Designing a minibinder against ribosomal protein uL22

A tyrosine on a helix, flanked by leucines and a valine, marks this site on the large ribosomal subunit protein uL22 from an Omnitrophica bacterium. Lysines, an arginine and asparagines lie nearby.

The target sequence is: MVAKALARYIRISPRKTRLVANYVKGKRVGEALALLTNLNKRPCEFIEELLRSAISNAKRNPDIKEEELFISKLNVDGGPTLKRYRAGSMGRAMMIVHRTSHISIELDLISKPKSQISKEAGKETIGKKIRGRVFKKKTGRSK

The starting minibinder has 76 residues: SELARVEAMLERVRRDPSDENTVMEVMAAMRHLDNRDELDILRRLRALPISEDMKKQVQLQITLTEDDIAEEEYNQ

The two are predicted to dock like this:
Amino acid sequence: MVAKALARYIRISPRKTRLVANYVKGKRVGEALALLTNLNKRPCEFIEELLRSAISNAKRNPDIKEEELFISKLNVDGGPTLKRYRAGSMGRAMMIVHRTSHISIELDLISKPKSQISKEAGKETIGKKIRGRVFKKKTGRSK
Amino acid sequence: SELARVEAMLERVRRDPSDENTVMEVMAAMRHLDNRDELDILRRLRALPISEDMKKQVQLQITLTEDDIAEEEYNQ
């Protein structure tokens, strides 16, 4: 895992969001961005923004190229529900429930460098860059 | 006009369903349609012999668009 991003309290249902997440999970970031942009739906907008944030976090290391990144993990957790009331039929208030979501994304490299840049001499440097930027180390990812 | 433009693109897909670039153009152009017009175009696109990967993308957008329509009707 070379980058992570988290979005909480997104006002979209986990069901819709999981449909999109399951479709883009495991794809290269360029492919995923194209899909999310073309669909132009609310869950896609949130996931796209989160993905762009994760890519930006990964690119803090200038050795990492966007084309080498893929979505290694994309989890959607249910957030708190929002209860609202509006006038219903028969003079009764009608409760409306709006669901929210928490979305977490992790990026990783498609292939490991097999040159001597990262595994022999530079291993400690790469590890320190990644280790020093743990982004939301705690996740609620049992699902 | 927006719908007419999208329908012209859909006709191009009908003539060559293996042209994934045109399929993707149809999907991008639909962002300016209302949800009911979009759903109509999506269902017609899904019925064409496009690739299985394109069918999956189109089906996902159908499901999301159906949910949007249901949400609109609830709020009326």

Every structure here, and every gain, loss or tie in binding, is a computational estimate rather than a measurement.

Initially, the binder's fourth helix makes most of the contacts, running from target Tyr23 and Leu35 toward Arg15, Lys16 and Lys41. Each candidate is made from the best design so far, the incumbent, and compared with it.

In that helix, binder Lys56 grazes target Tyr23, Gln57 rests against Tyr23 and Leu35, and Gln61 lies on Leu39. Does K56E+Q57F+Q61G reduce the binder's predicted hold on the target?

No, the modelled hold becomes much firmer, and this candidate becomes the incumbent. Phe57 covers target Tyr23, Leu35 and Leu39, while Glu56 and Gly61 make only glancing contact. In the binder's second helix, Met24 now meets target Leu35, and Ala28 forms a backbone hydrogen bond with target Asn38. Plausibly the ring fills a nonpolar patch while glycine allows a closer approach, though the mutations' shares are not separated here.

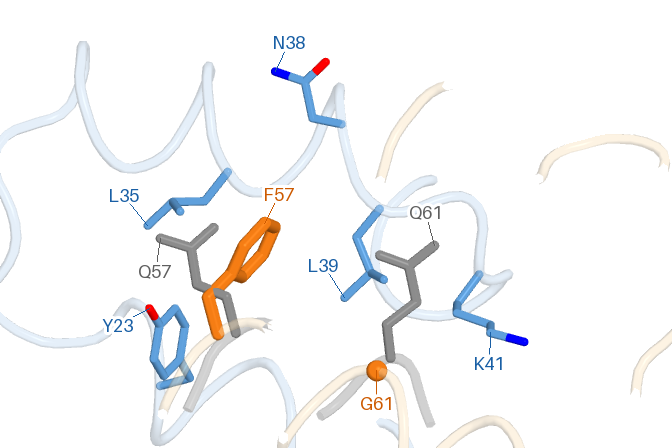
Q57F and Q61G, with old side chains in gray and new ones in orange, beside target Tyr23, Leu35, Asn38, Leu39 and Lys41 in blue. Here and below, any dashes link polar atoms that lie close in one sampled model; a bond that most other predictions lack is treated as absent in the text.

Binder Arg31, in a loop, leans on target Asn40. Judge the R31K candidate: does predicted binding drop?

No, it holds steady, and the incumbent stays. Lysine also reaches Asn40, suggesting that either long, positive side chain serves.

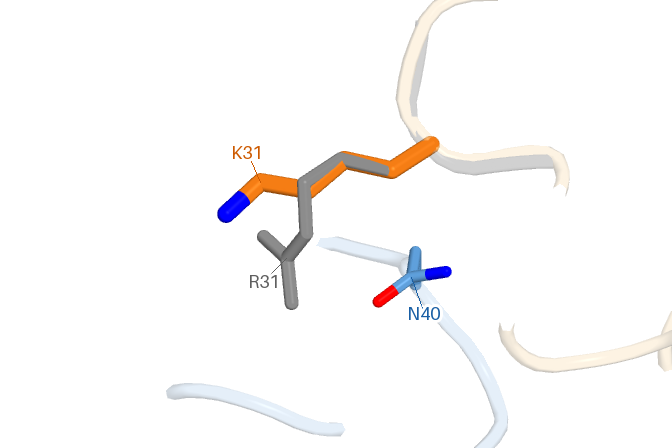
R31K beside target Asn40.

Binder Phe57 sits against target Tyr23, Leu35 and Leu39. What is the effect of F57N on computed binding?

Negative, and strongly so. Asn57 hydrogen-bonds to Tyr23 and touches Leu35 but loses Leu39, and binder Leu64 parts from target Lys16. The new hydrogen bonds apparently cannot replace the ring's broad nonpolar surface, and Phe57 stays.

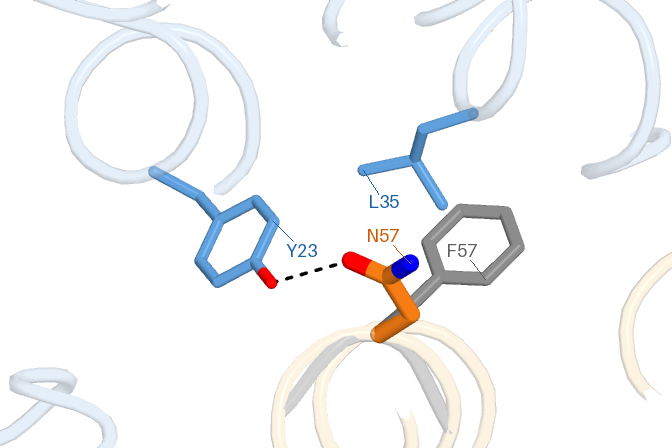
F57N beside target Tyr23 and Leu35.

Farther along the fourth helix, binder Asp67 forms a salt bridge with target Arg15. In predicted binding, is D67M an improvement or a regression?

An improvement, and it is carried forward into the incumbent. Met67 gives up the salt bridge and lies along target Arg15 and Lys16. Both have long hydrocarbon stems beneath their charged tips, which probably suit a flexible, nonpolar partner.

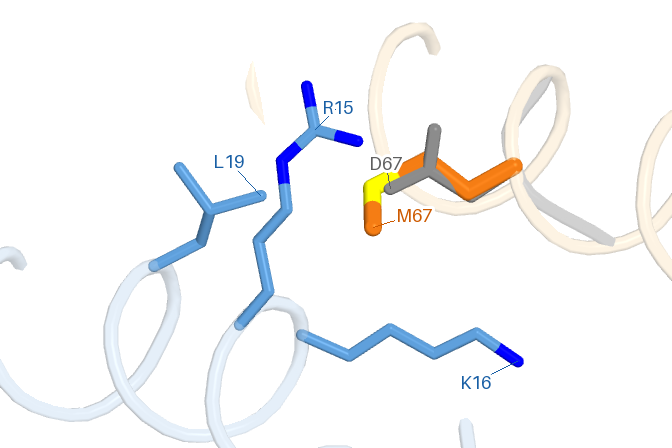
D67M beside target Arg15, Lys16 and Leu19.

Binder Glu56 skims target Tyr23, Leu64 nestles among target Lys16, Leu19, Val20 and Lys41, and the binder's terminal Gln76 has no lasting contact. Does E56P+L64M+Q76W loosen the modelled hold?

Yes, the predicted hold is reduced, and all three are dropped. Met64 keeps target Val20 and Lys41 but trades Lys16 and Leu19 for Pro43. Pro56 still skims Tyr23, and Trp76 finds no partner. A poorer fit at 64 or proline's strain on the helix could be responsible.

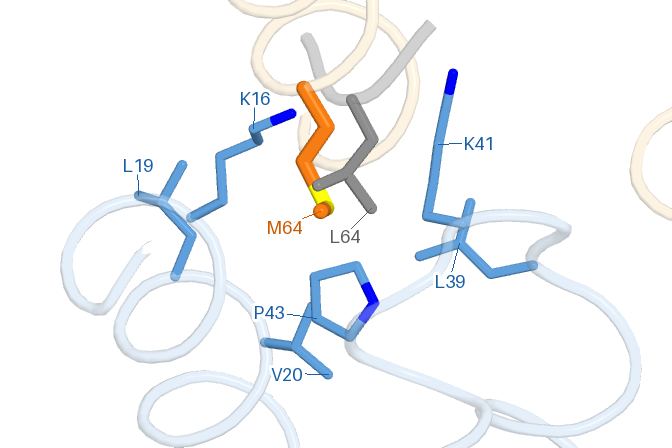
L64M among target Lys16, Leu19, Val20, Lys41 and Pro43.

Glu38, in the binder's third helix, makes a salt bridge with target Lys41. Judge E38M: does computed binding fall?

No, it stays level, and Glu38 remains. Methionine hardly reaches Lys41, but binder Asn35 gains a hydrogen bond to that lysine and binder Arg31 gains one to target Asn40, perhaps compensating.

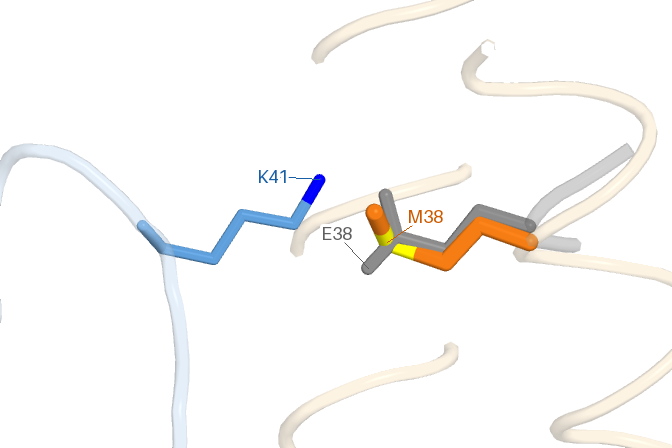
E38M beside target Lys41.

Binder Met24 touches target Leu35 and Asn38, Ala28 rests on Asn38 and bonds through its backbone to Asn38 and Asn40, and Phe57 covers Tyr23, Leu35 and Leu39. What is the predicted effect of M24N+A28F+F57I on binding?

Negative, so the incumbent stands. Asn24 loses Leu35, Ile57 loses Leu39, and Phe28 keeps only the backbone bonds. The binder shifts, bringing its Glu56 onto target Tyr23 and its Leu64 off target Leu19. Thinner coverage of the target's leucines is a likely cause, though no single mutation can be blamed.

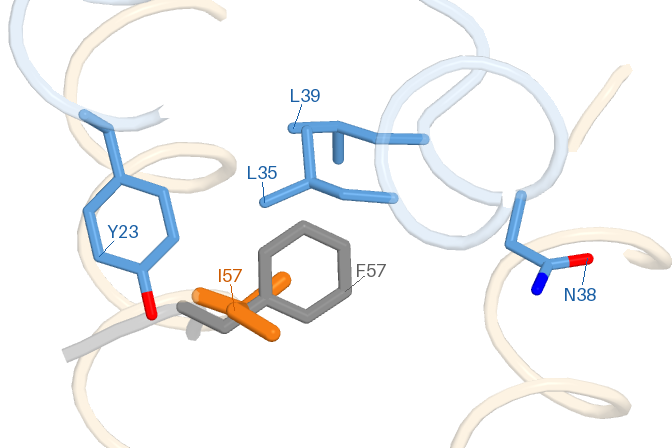
F57I beside target Tyr23, Leu35, Asn38 and Leu39.

F57Y adds a hydroxyl to the binder ring that meets target Tyr23, Leu35 and Leu39. For modelled binding, is this an improvement or a regression?

Neither; it performs on par, and Phe57 is retained. Tyrosine keeps those contacts and hydrogen-bonds to the backbones of Leu35 and Leu39, while the binder resettles with its Met24 against target Ala34. The aromatic ring seems to be what counts, with little net return from extra hydrogen bonds.

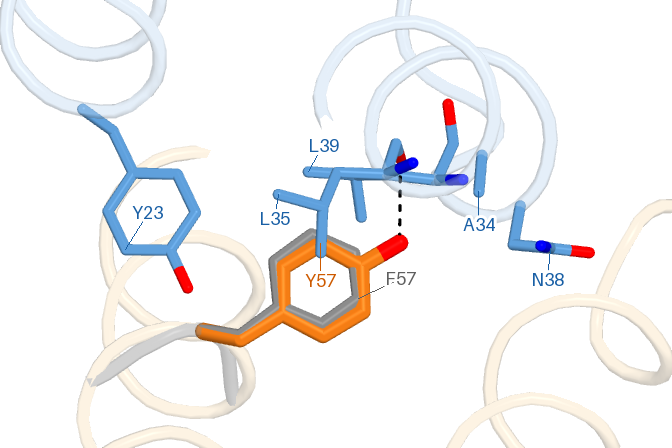
F57Y beside target Tyr23, Ala34, Leu35 and Leu39.

Binder Lys55, in the fourth helix, has no consistent contact with the target. Does K55R weaken the expected hold?

No, the predicted hold is essentially unaffected, and Lys55 stays. Arginine finds no steady partner either, as one would expect for a conservative swap outside the interface.

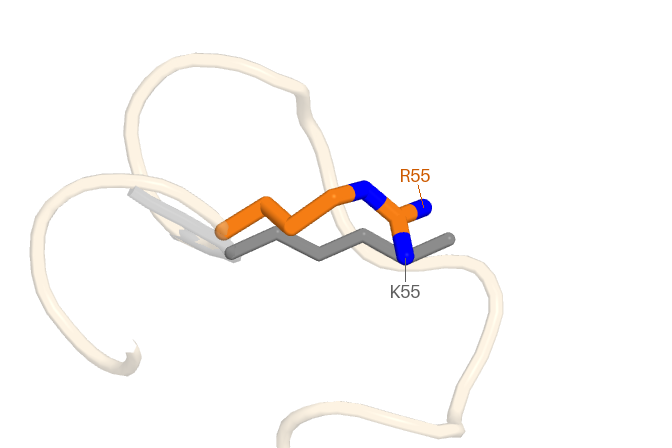
K55R, with no target residue near enough to draw.

Binder Leu64 lies among target Lys16, Leu19, Val20 and Lys41. Judge L64E: does predicted binding drop?

Yes, it drops steeply, and the mutation is discarded. The binder can no longer be placed reliably, so its new contacts are unknown. Despite the nearby lysines, burying a charge against Leu19 and Val20 probably costs too much.

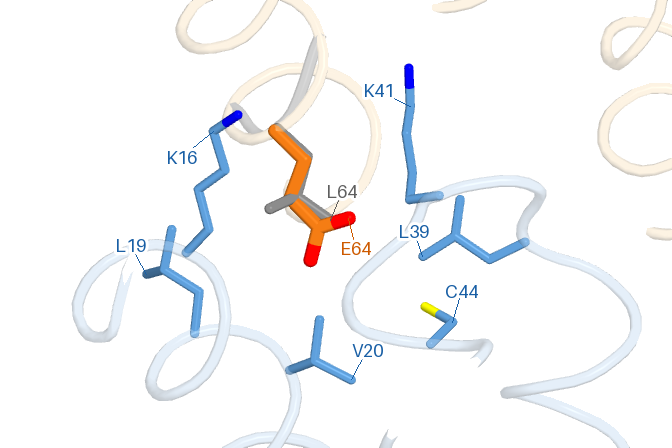
L64E, overlaid on the incumbent's pose, among target Lys16, Leu19, Val20 and Lys41.

Along the fourth helix, binder Asp53 brushes target Tyr23, Leu64 fills the space by target Leu19 and Val20, and Glu71 forms a salt bridge with target Lys16. What, does D53Y+L64K+E71Q do to computed binding?

The effect is negative, by a wide margin, and nothing is kept. No dependable arrangement of the complex emerges. A charge at 64 is again a reasonable suspect, but the other mutations, including the loss of Glu71's charge, may contribute.

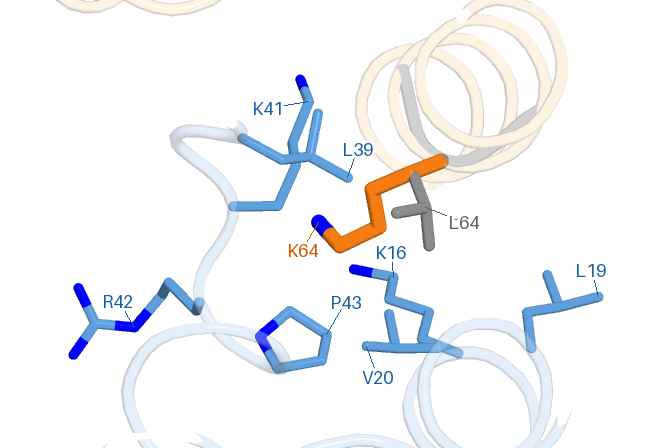
L64K, overlaid on the incumbent's pose, among target Lys16, Leu19, Val20 and Lys41.

Binder Glu56 only just reaches target Tyr23. Is E56V a predicted improvement or a regression in binding?

Neither; it matches the incumbent, which stays. Valine makes fuller contact with Tyr23, but this position presumably lies too near the rim for that to matter.

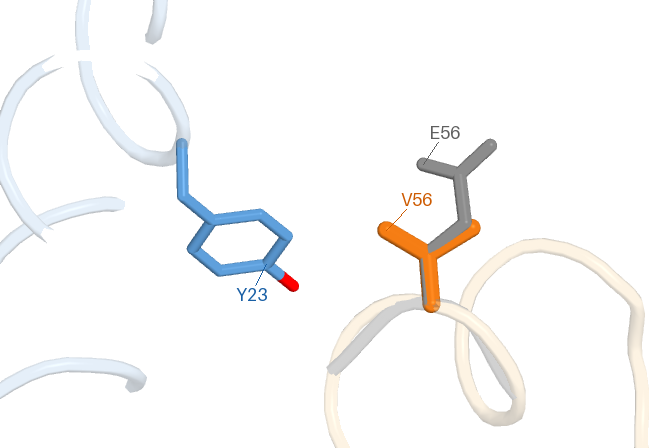
E56V beside target Tyr23.

From within its helix, binder Leu64 contacts target Lys16, Leu19, Val20 and Lys41. Does L64P reduce the computed hold?

Yes, the predicted hold is greatly reduced, and Leu64 stays. Proline reaches only Leu19 and Lys41. The binder moves, its Thr63 meeting target Leu19 and its Asp68 losing the salt bridge to target Lys41. Proline offers less surface and lacks a backbone NH, so it likely both underfills the site and distorts the helix.

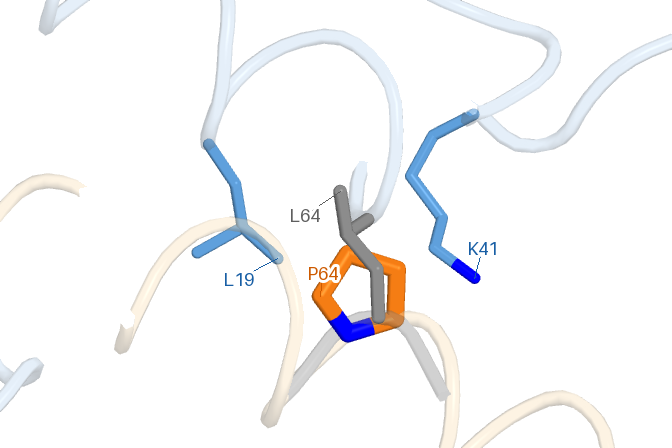
L64P beside target Leu19 and Lys41.

Binder Ala28 touches target Asn38, and its backbone hydrogen-bonds to Asn38 and Asn40. Judge A28S: does modelled binding decline?

No, it holds steady, and alanine remains. Serine preserves all these contacts, probably because it is also small and the bonds come from the main chain.

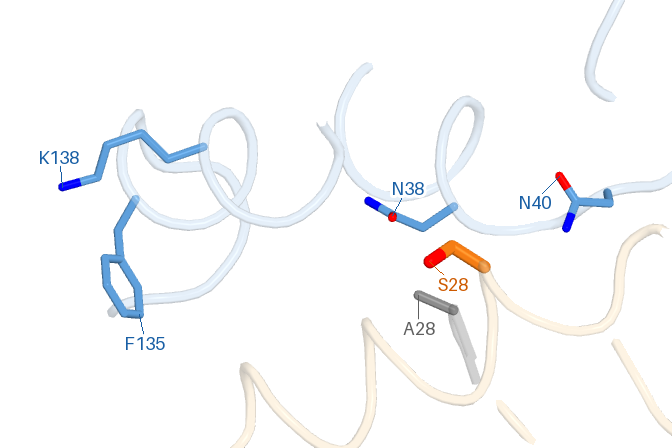
A28S near target Asn38, Asn40, Phe135 and Lys138.

Gly61, in the binder's fourth helix, lightly brushes target Leu39 and Lys41. What is the effect of G61L on expected binding?

Negative, and heavily so; glycine stays. Leucine presses on Leu39, and the binder changes position. Its Met24 loses target Leu35 and Asn38, and its Ala28 loses the backbone bond to Asn38. New contacts, from binder Glu20 to target Lys129 and binder Phe57 to target Ile126 and Ile130, do not make up the difference. Those second-helix contacts are also missing with the original Gln61, suggesting that bulk here props the two proteins apart.

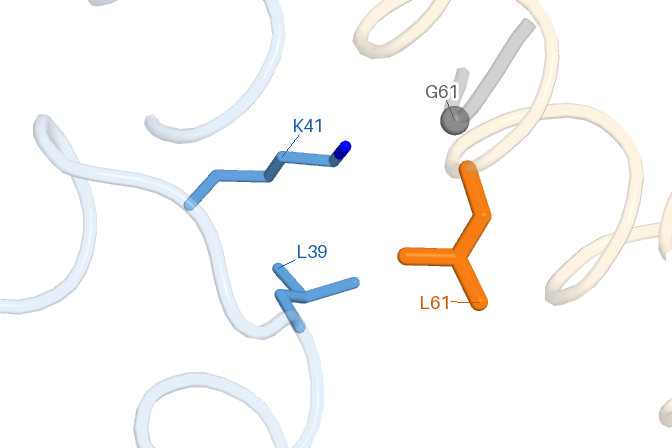
G61L beside target Leu39 and Lys41.

Its neighbour, binder Leu60, is surrounded by target Leu19, Val20, Tyr23 and Leu39. In computed binding, is L60F an improvement or a regression?

A large regression, so leucine is kept. Phenylalanine touches the same residues, but the binder is displaced and its Leu64 leaves target Leu19. The contacts alone hardly explain so large a loss; the rigid ring may be too big for the space.

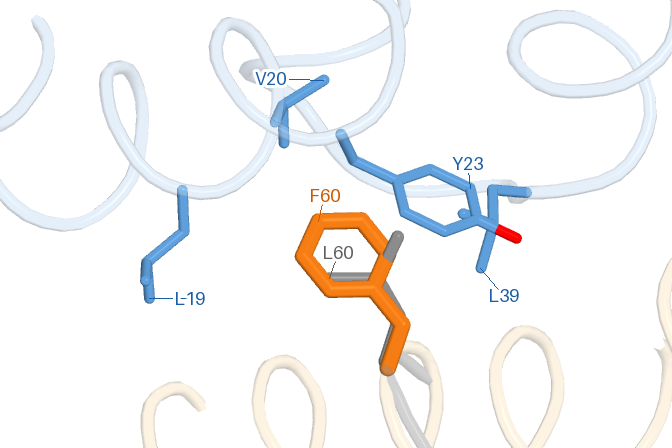
L60F among target Leu19, Val20, Tyr23 and Leu39.

Binder Asn21, in the second helix, grazes target Lys129 and Val134, Arg31 leans on target Asn40, and Asp68, in the fourth helix, forms salt bridges with target Lys16 and Lys41. Does N21D+R31K+D68F lessen the predicted hold?

Yes, the modelled hold weakens, and the candidate is set aside. Asp21 grazes only Lys129, Lys31 keeps Asn40, and Phe68 lies against Lys16, Lys41 and Pro43 without salt bridges. R31K is neutral alone, which points toward D68F, N21D or the combination.

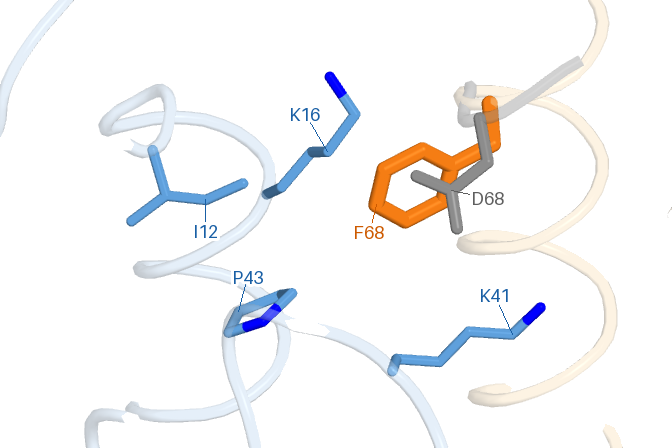
D68F beside target Ile12, Lys16, Lys41 and Pro43.

D68Y replaces the same binder aspartate between target Lys16 and Lys41. Judge this candidate: does predicted binding drop?

No, it stays about level, and Asp68 remains. Tyrosine rests against both lysines, while binder Leu64 loses target Leu19. Contact with the lysine stems may offset the missing salt bridges, so losing those bridges need not explain the previous result.

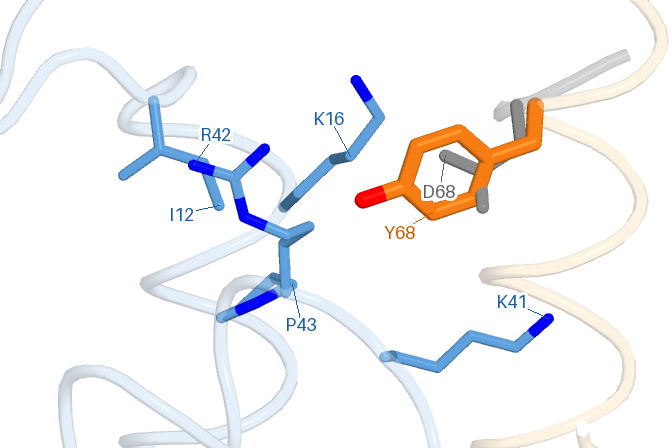
D68Y beside target Ile12, Lys16, Lys41 and Pro43.

Binder Glu25, in the second helix, has no stable contact, Leu64 sits among target Lys16, Leu19, Val20 and Lys41, and Asn75, near the binder's end, skims target Arg86 and Ile96. What is the computed effect of E25Y+L64E+N75E on binding?

Negative, severely, and the incumbent stands. The complex is too uncertain for contacts to be read. L64E behaves this way alone, so it probably suffices to explain the loss.

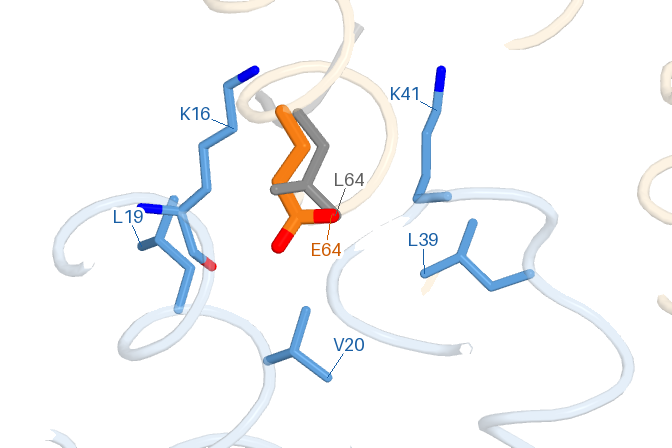
L64E, overlaid on the incumbent's pose, near target Lys16, Leu19, Val20, Leu39 and Lys41.

The best design overall carries K56E+Q57F+Q61G+D67M and is predicted, with a confidently modelled interface, to bind far better than the start. Its sequence is: SELARVEAMLERVRRDPSDENTVMEVMAAMRHLDNRDELDILRRLRALPISEDMKEFVQLGITLTEMDIAEEEYNQ

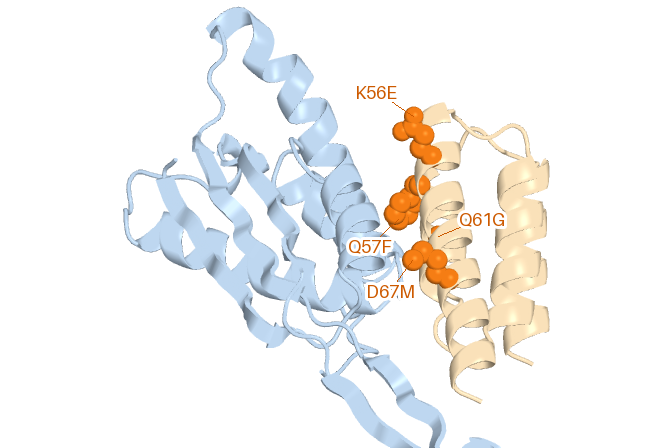
The final complex, with the target in pale blue, the binder in pale orange and side chains that differ from the start as orange spheres.

The predictions favor a binder helix that lays a closely fitted nonpolar face over target Leu19, Val20, Tyr23, Leu35 and Leu39. On the binder, that means phenylalanine or tyrosine at 57, leucines at 60 and 64, and glycine at 61. The glycine appears to leave room for binder Met24 and the backbone of Ala28 to reach the target around Leu35 and Asn38.

At the target's positively charged edge, the predictions favor methionine over aspartate at binder position 67, against Arg15 and Lys16. Binder Glu38, Asp68 and Glu71 supply salt bridges to the target's lysines, although methionine at 38 or tyrosine at 68 does about as well. Conservative changes at binder positions 28, 31 and 55, or valine at 56, make little predicted difference. The changes to avoid are a charge or proline at 64, a small polar residue at 57, and added bulk at 60 or 61.